Student: The target is a response regulatory domain-containing protein from unclassified Halobacteriovorax: MKFSGKMVLVVDDDERFIRLMKLYLEELDLIVESCESLKETYEVLDTYSPDLVLLDLNMTNEFGGEFLVLRNENKKLKKIPVCICSANQDYMIAKTVIDLGVNDYIVKPVEKDLLLKKVSKILKRSEV

The starting nanobody is: QVQLVESGGGLVQAGGSLRLSCAASGRTFITYLSGWFRQAPGKEREFVAAIITRLGSTYYADSVKGRFTISRDNAKNTVYLQMNSLKPEDTAVYYCAADIRDLDSPSKRGHLYWGQGTQVTVSS

Predicted starting complex, target first:
């Protein structure tokens, strides 16, 4: 299935991971943009509204879950679907942050078919 | 190098209170997220409470909301769990957990650390 004209924002400071996500999501005809920090993410979200955010929790010098707290307090940002994509294997602590309204969670390393399935599911809901 | 040590557990009658402490020790580190989990015999470990260090935002499992309070003393690198109106169902080993970046490590990312646990027993 193709999602031409829809945009995914990848929030992750790992350049190799960002390139891999662009490669995988190209199969869905998605526009893929990236941010390497939360500051950059907030600046981009002031300008554009993506159809999905892929959010890393474990970034250099910061905890990505802080985005979810601030998103949940902002009516505009709260409408943007979020999928967490993180190397953190023990998500018992992360469950509290996930309960702030995330749409899905993927553990790194990311398998292509699973990523495309989960992203497609989220984007189909936004078309309803 | 970073270690989490729980204290404050014990035996208490139903309706009573306990305060658990979890001290983080090591050379130099940044704590991003701290939390409490518990595990009763024969059950899976379950989430109790969490606090995000920078924002101070707190989160609780439904079963403890209104009775338990998580807080943090940043100067002491210690997180607390104040447990009031205790019930026999609260009986468990309580574990402290934290997402910590060890500044003496070459890694610039946080890693999950667990304490060894402290027993809380609530008698009816």

Tutor: Every structure and effect here is computed, with outcomes judged from a predicted interface rather than measured.

Student: Numbering each chain sequentially, the first round is D99→F in the nanobody's CDR3. What happens to a position that only grazes the target's F63?

Tutor: The change is predicted to boost binding greatly, and it carries forward. The new ring rests against target N58, F63, D90 and I93. It probably fills a partly oily hollow, where aspartate offered little surface and put a negative charge near D90.

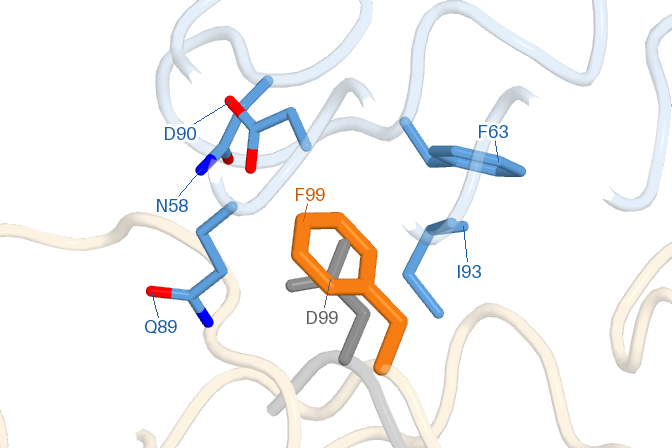
D99→F near target N58, F63, D90 and I93, with the old side chain gray, the new one orange and target residues blue. In every panel, a dashed line is a polar contact in that particular model; some don't hold up in repeat predictions, and the text doesn't count them.

Student: Next is I52→N + R101→T. In CDR2, I52 touches target V69, while R101 in CDR3 hydrogen-bonds to target N61.

Tutor: Predicted binding is sharply reduced, and no reliable pose emerges. Losing either a hydrophobic contact or the reach to N61 could be responsible.

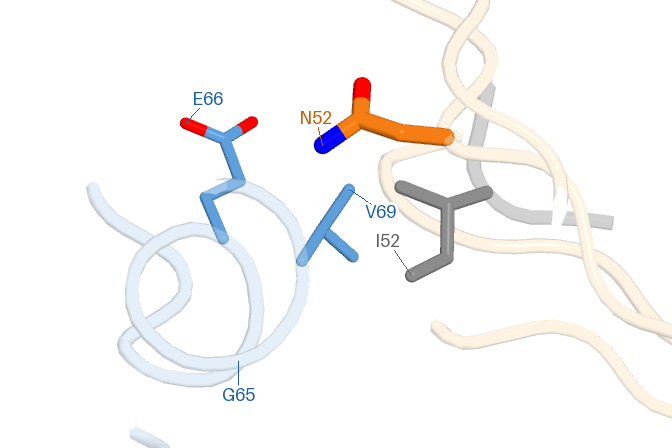
I52→N beside target G65, E66 and V69.

Student: What about Y32→K + F99→V? Y32 in CDR1 lies against target E62 and F63 and hydrogen-bonds to E62's backbone, and F99 occupies the hollow.

Tutor: The pair is predicted to diminish binding severely, leaving the pose uncertain. Both rings beside target F63 go at once, so neither can be singled out.

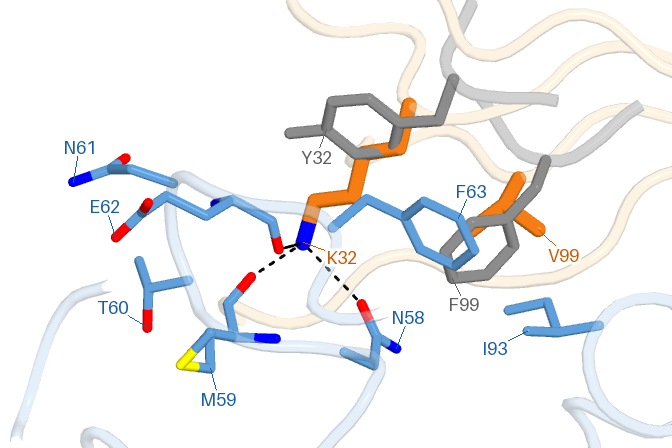
Y32→K + F99→V around target N58, E62, F63 and I93.

Student: Y32→V + L55→D replaces that tyrosine along with a CDR2 leucine touching target E66, V69 and L70. How does it fare?

Tutor: Predicted binding is greatly reduced, with no dependable placement. Valine lacks tyrosine's reach, and aspartate seems ill suited to an oily patch edged by glutamate.

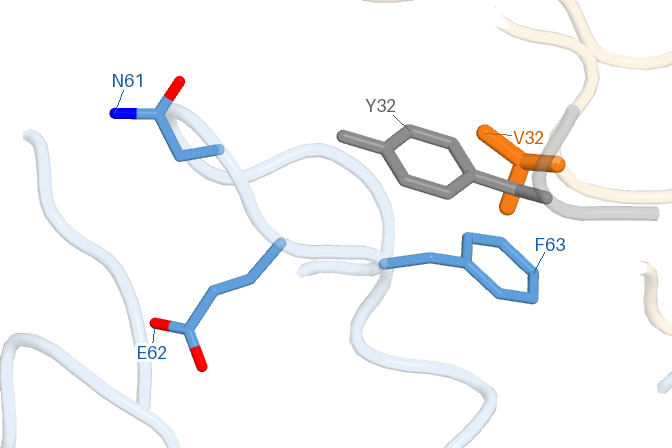
Y32→V next to target N61, E62 and F63.

Student: And Y32→T + S57→G? Besides Y32's contacts with target E62 and F63, this involves a CDR2 serine touching target V69.

Tutor: Predicted binding is again much reduced, and the pose is unresolved. Threonine has a hydroxyl, but probably cannot put it where tyrosine does. Glycine may also loosen CDR2.

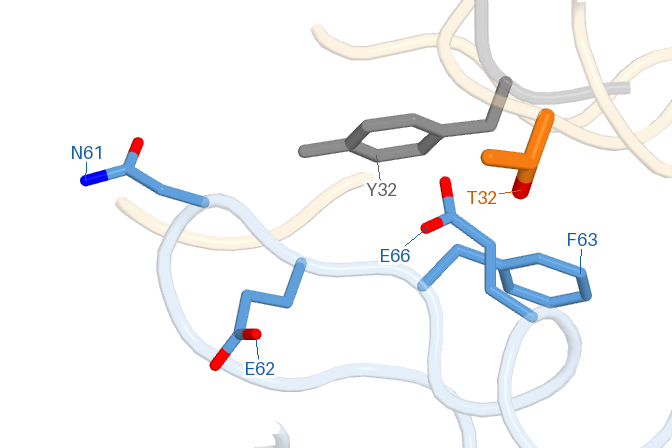
Y32→T near target N61, E62, F63 and E66.

Student: R109→P + L112→K is all in CDR3. R109 forms a salt bridge with target D13, hydrogen-bonds to N58's backbone and touches M59. L112 contacts target I93.

Tutor: These changes are predicted to diminish binding heavily, and no convincing complex forms. Proline cannot make the salt bridge and constrains the loop, while lysine brings charge to a hydrophobic contact. Either might be enough.

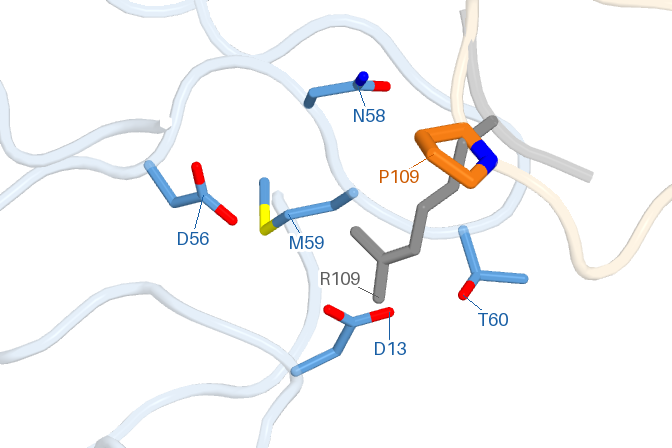
R109→P, overlaid on the earlier design's pose, near target D13, D56, N58 and M59.

Student: Y32→I + F99→R returns to the two rings flanking target F63. What follows?

Tutor: Predicted binding is greatly reduced, without a trustworthy pose. Arginine might in principle pair with target D90, but nothing suggests that this compensates for removing both aromatic side chains.

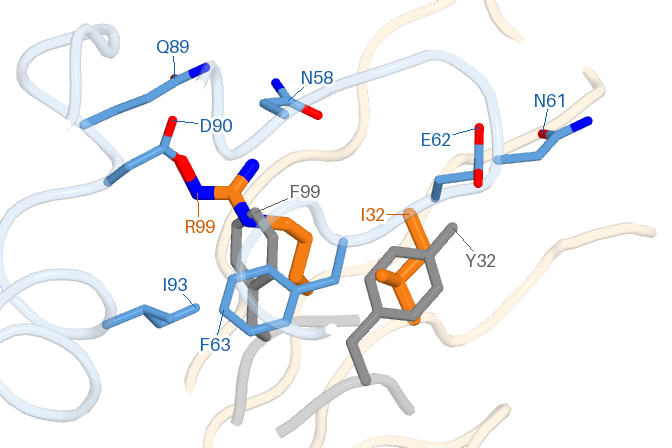
Y32→I + F99→R around target E62, F63, D90 and I93.

Student: How about S57→T + G110→R? S57 touches target V69, and G110 in CDR3 hydrogen-bonds through its backbone to target N58.

Tutor: Together they are predicted to diminish binding a great deal, and the pose is unclear. A glycine this close to the target may leave no room for arginine, though the threonine could contribute too.

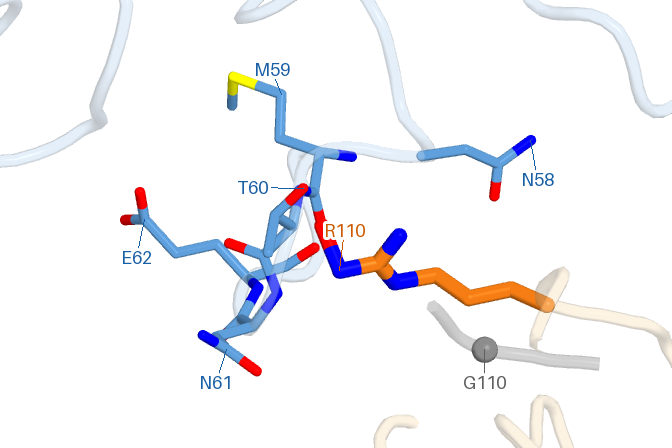
G110→R alongside target N58, M59, T60 and N61.

Student: Then comes L33→I + L55→D. L33 in CDR1 touches target F63 and I93, and L55 covers target E66, V69 and L70.

Tutor: Predicted binding is strongly reduced. I33 retains the leucine's partners, but D55 loses its contacts and sits near target E73, a like charge. The nanobody also loses Y32's backbone hydrogen bond and S57's contact. Repulsion and lost packing at 55 are plausible causes, though not isolated.

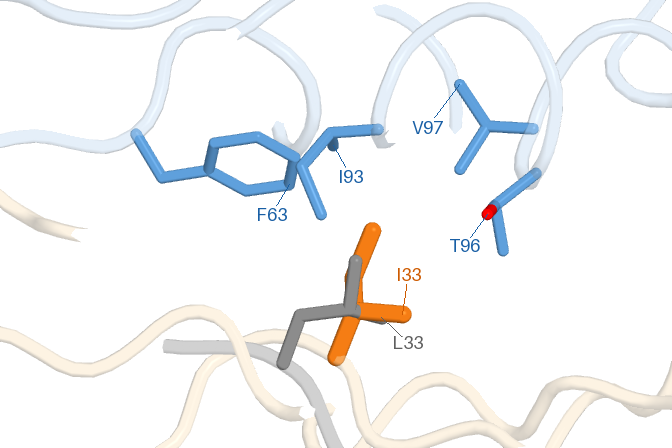
L33→I facing target F63, I93, T96 and V97.

Student: What does Y59→V do alone? That CDR2 tyrosine meets target V69 and L100.

Tutor: Predicted binding is essentially unchanged, so the best design so far stays, with D99→F as its only change. Valine touches the target's D99 and L100, while the L33 contact with target F63 and the L112 contact with target I93 drop out. This position apparently does not need a ring.

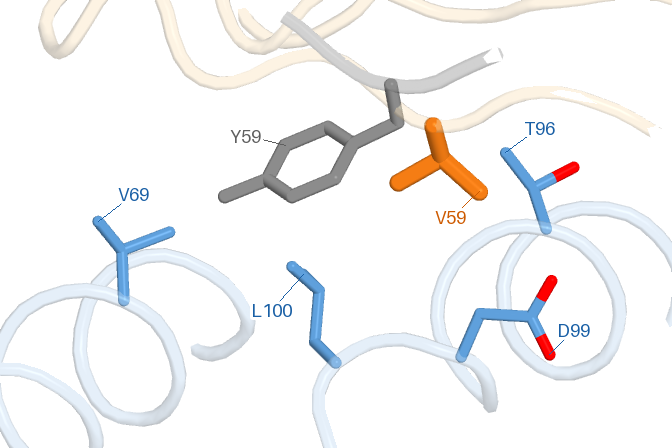
Y59→V near target V69, T96, D99 and L100.

Student: S57→L + R101→T alters the serine against target V69 and the arginine bonded to target N61. What is the result?

Tutor: The combination is predicted to diminish binding. L57 still meets V69, but T101 scarcely reaches N61, and the nanobody's L33, F47 and L55 lose contact with target F63, T96 and E66, respectively. Threonine may be too short, or the bulkier leucine may shift the fit.

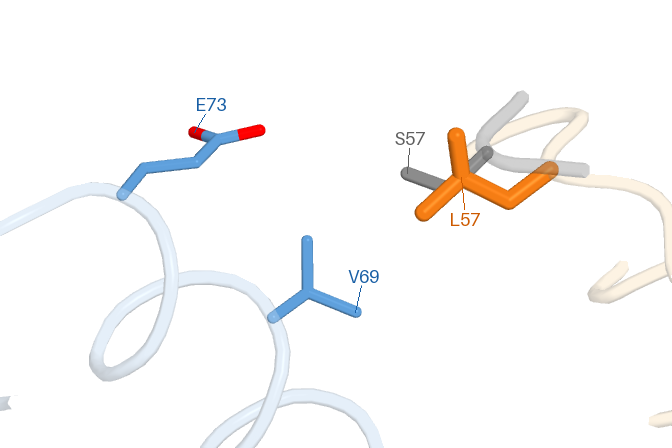
S57→L beside target V69 and E73.

Student: Now Y32→N + F99→L. Y32 contacts target E62 and F63, and F99 contacts target N58, F63, D90 and I93.

Tutor: Predicted binding is reduced by a wide margin. N32 touches only E62, without the backbone hydrogen bond, and L99 touches only F63. The nanobody's I52 gains a contact with F63, but the smaller side chains seem to leave too much surface uncovered.

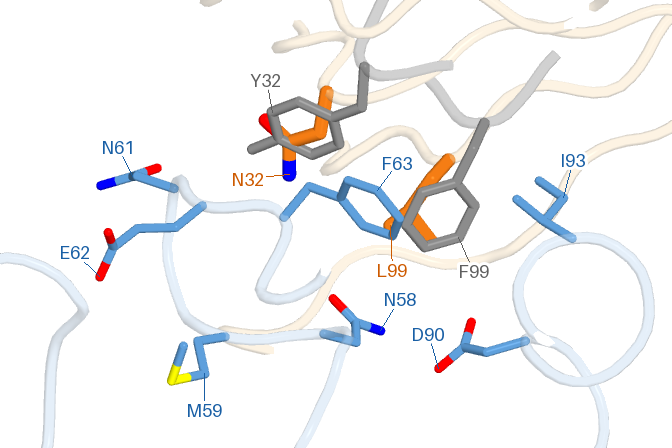
Y32→N + F99→L around target N58, E62, F63, D90 and I93.

Student: What of I52→Y + T53→V in CDR2? I52 touches target V69, and T53 has no consistent contact.

Tutor: This pair is predicted to boost binding and joins the best design so far. Y52 spreads across target F63, G65, V69, V97 and L100, although the nanobody's R54 loses packing against E66 and S57 against V69. The ring's broad coverage is the likely reason. V53 still has no steady partner, but an indirect effect remains possible.

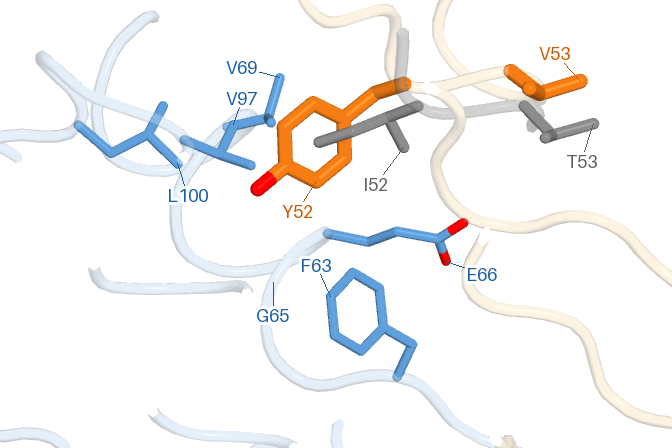
I52→Y + T53→V near target F63, G65, V69, V97 and L100.

Student: H111→Q changes a CDR3 residue with no regular target contact. Does it matter?

Tutor: Predicted binding is about the same, and the change is not kept. Glutamine finds no lasting partner either, which probably explains the tolerance.

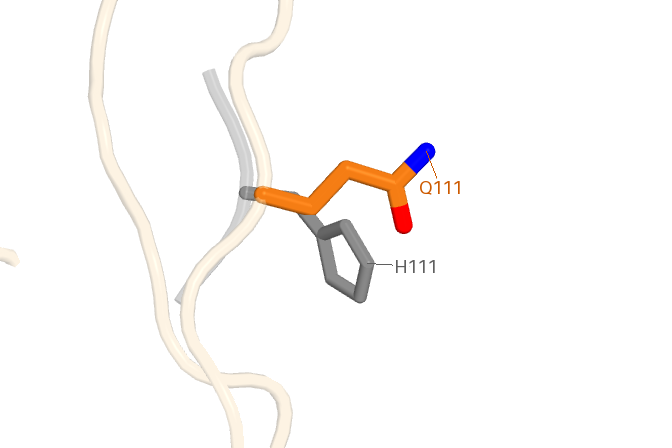
H111→Q, with no target residue close enough to draw.

Student: And Y32→K + R109→S? Y32 now hydrogen-bonds to target N61's backbone while touching E62 and F63. R109 engages target D13, N58, M59 and T60.

Tutor: Predicted binding is drastically reduced, with no credible pose. Serine is uncharged and probably too short for arginine's network, and lysine lacks tyrosine's flat face. Their shares cannot be separated.

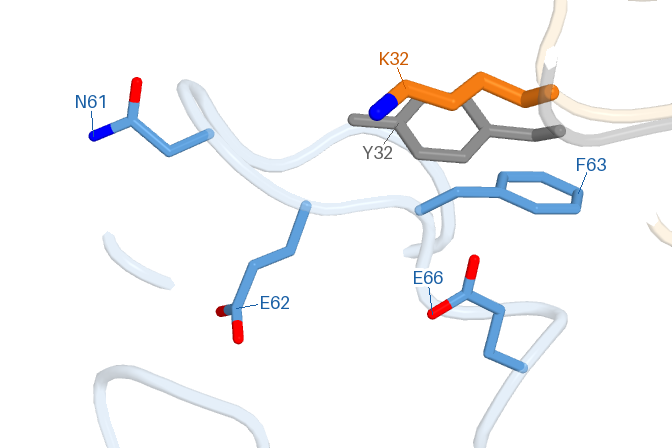
Y32→K by target N61, E62, F63 and E66.

Student: What about Y59→V + R101→Q? Y59 now touches target L100, and R101 both touches and hydrogen-bonds to target N61.

Tutor: Predicted binding is improved, and both changes are kept. V59 meets the target's T96 and D99, and Q101 preserves the bond to N61. The nanobody's L33 gains target T96, and S57 regains target V69. Glutamine suggests that position 101 needs reach and hydrogen bonding more than charge. Y59→V was neutral earlier, but that was before Y52 arrived, so neither change gets sole credit.

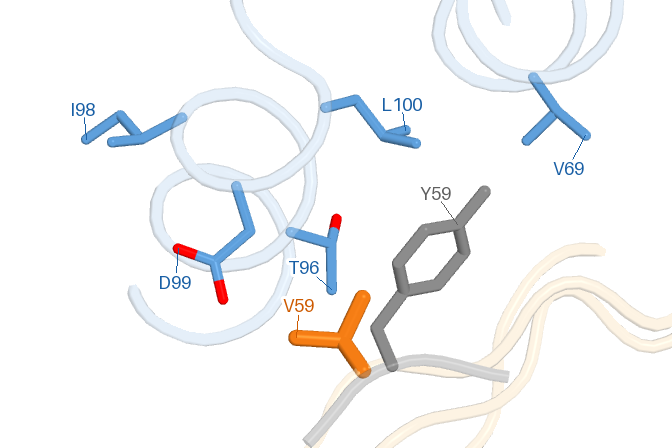
Y59→V near target V69, T96, D99 and L100.

Student: Which design is best overall?

Tutor: That one, with I52→Y + T53→V + Y59→V + D99→F + R101→Q. Its predicted binding is greatly improved over the start, and its interface is modelled with confidence: QVQLVESGGGLVQAGGSLRLSCAASGRTFITYLSGWFRQAPGKEREFVAAIYVRLGSTVYADSVKGRFTISRDNAKNTVYLQMNSLKPEDTAVYYCAAFIQDLDSPSKRGHLYWGQGTQVTVSS

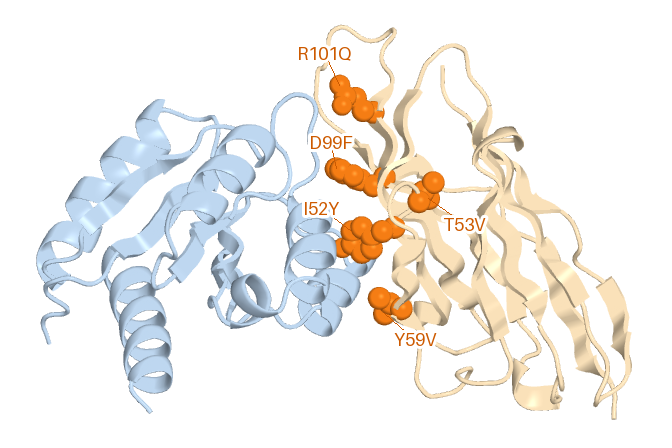
The final complex, with the target pale blue, the nanobody pale orange and side chains that differ from the start as orange spheres.

Student: So what does this target want from a binder?

Tutor: The predictions favor aromatic side chains around the target's F63. The nanobody's F99 has the clearest support, and Y52 extends the coverage toward target V69 and L100 while hydrogen-bonding to T96. Every variant lacking Y32 fares far worse, though each also carries another change. The nanobody's L33 and L55 supply hydrophobic contacts, with framework F37 against target Y91 and M92.

Along the target's loops, they favor polar partners: R109 for target D13, G110's backbone for N58, and Q101 and K108's backbone for N61. In CDR2, R54 pairs with target E66. Nanobody positions 59 and 111 look more forgiving.

The changes they disfavor, on evidence from pairs, are removing the rings at 32 and 99, putting an acid at 55, shortening 101 to threonine, replacing R109 and adding bulk at 110.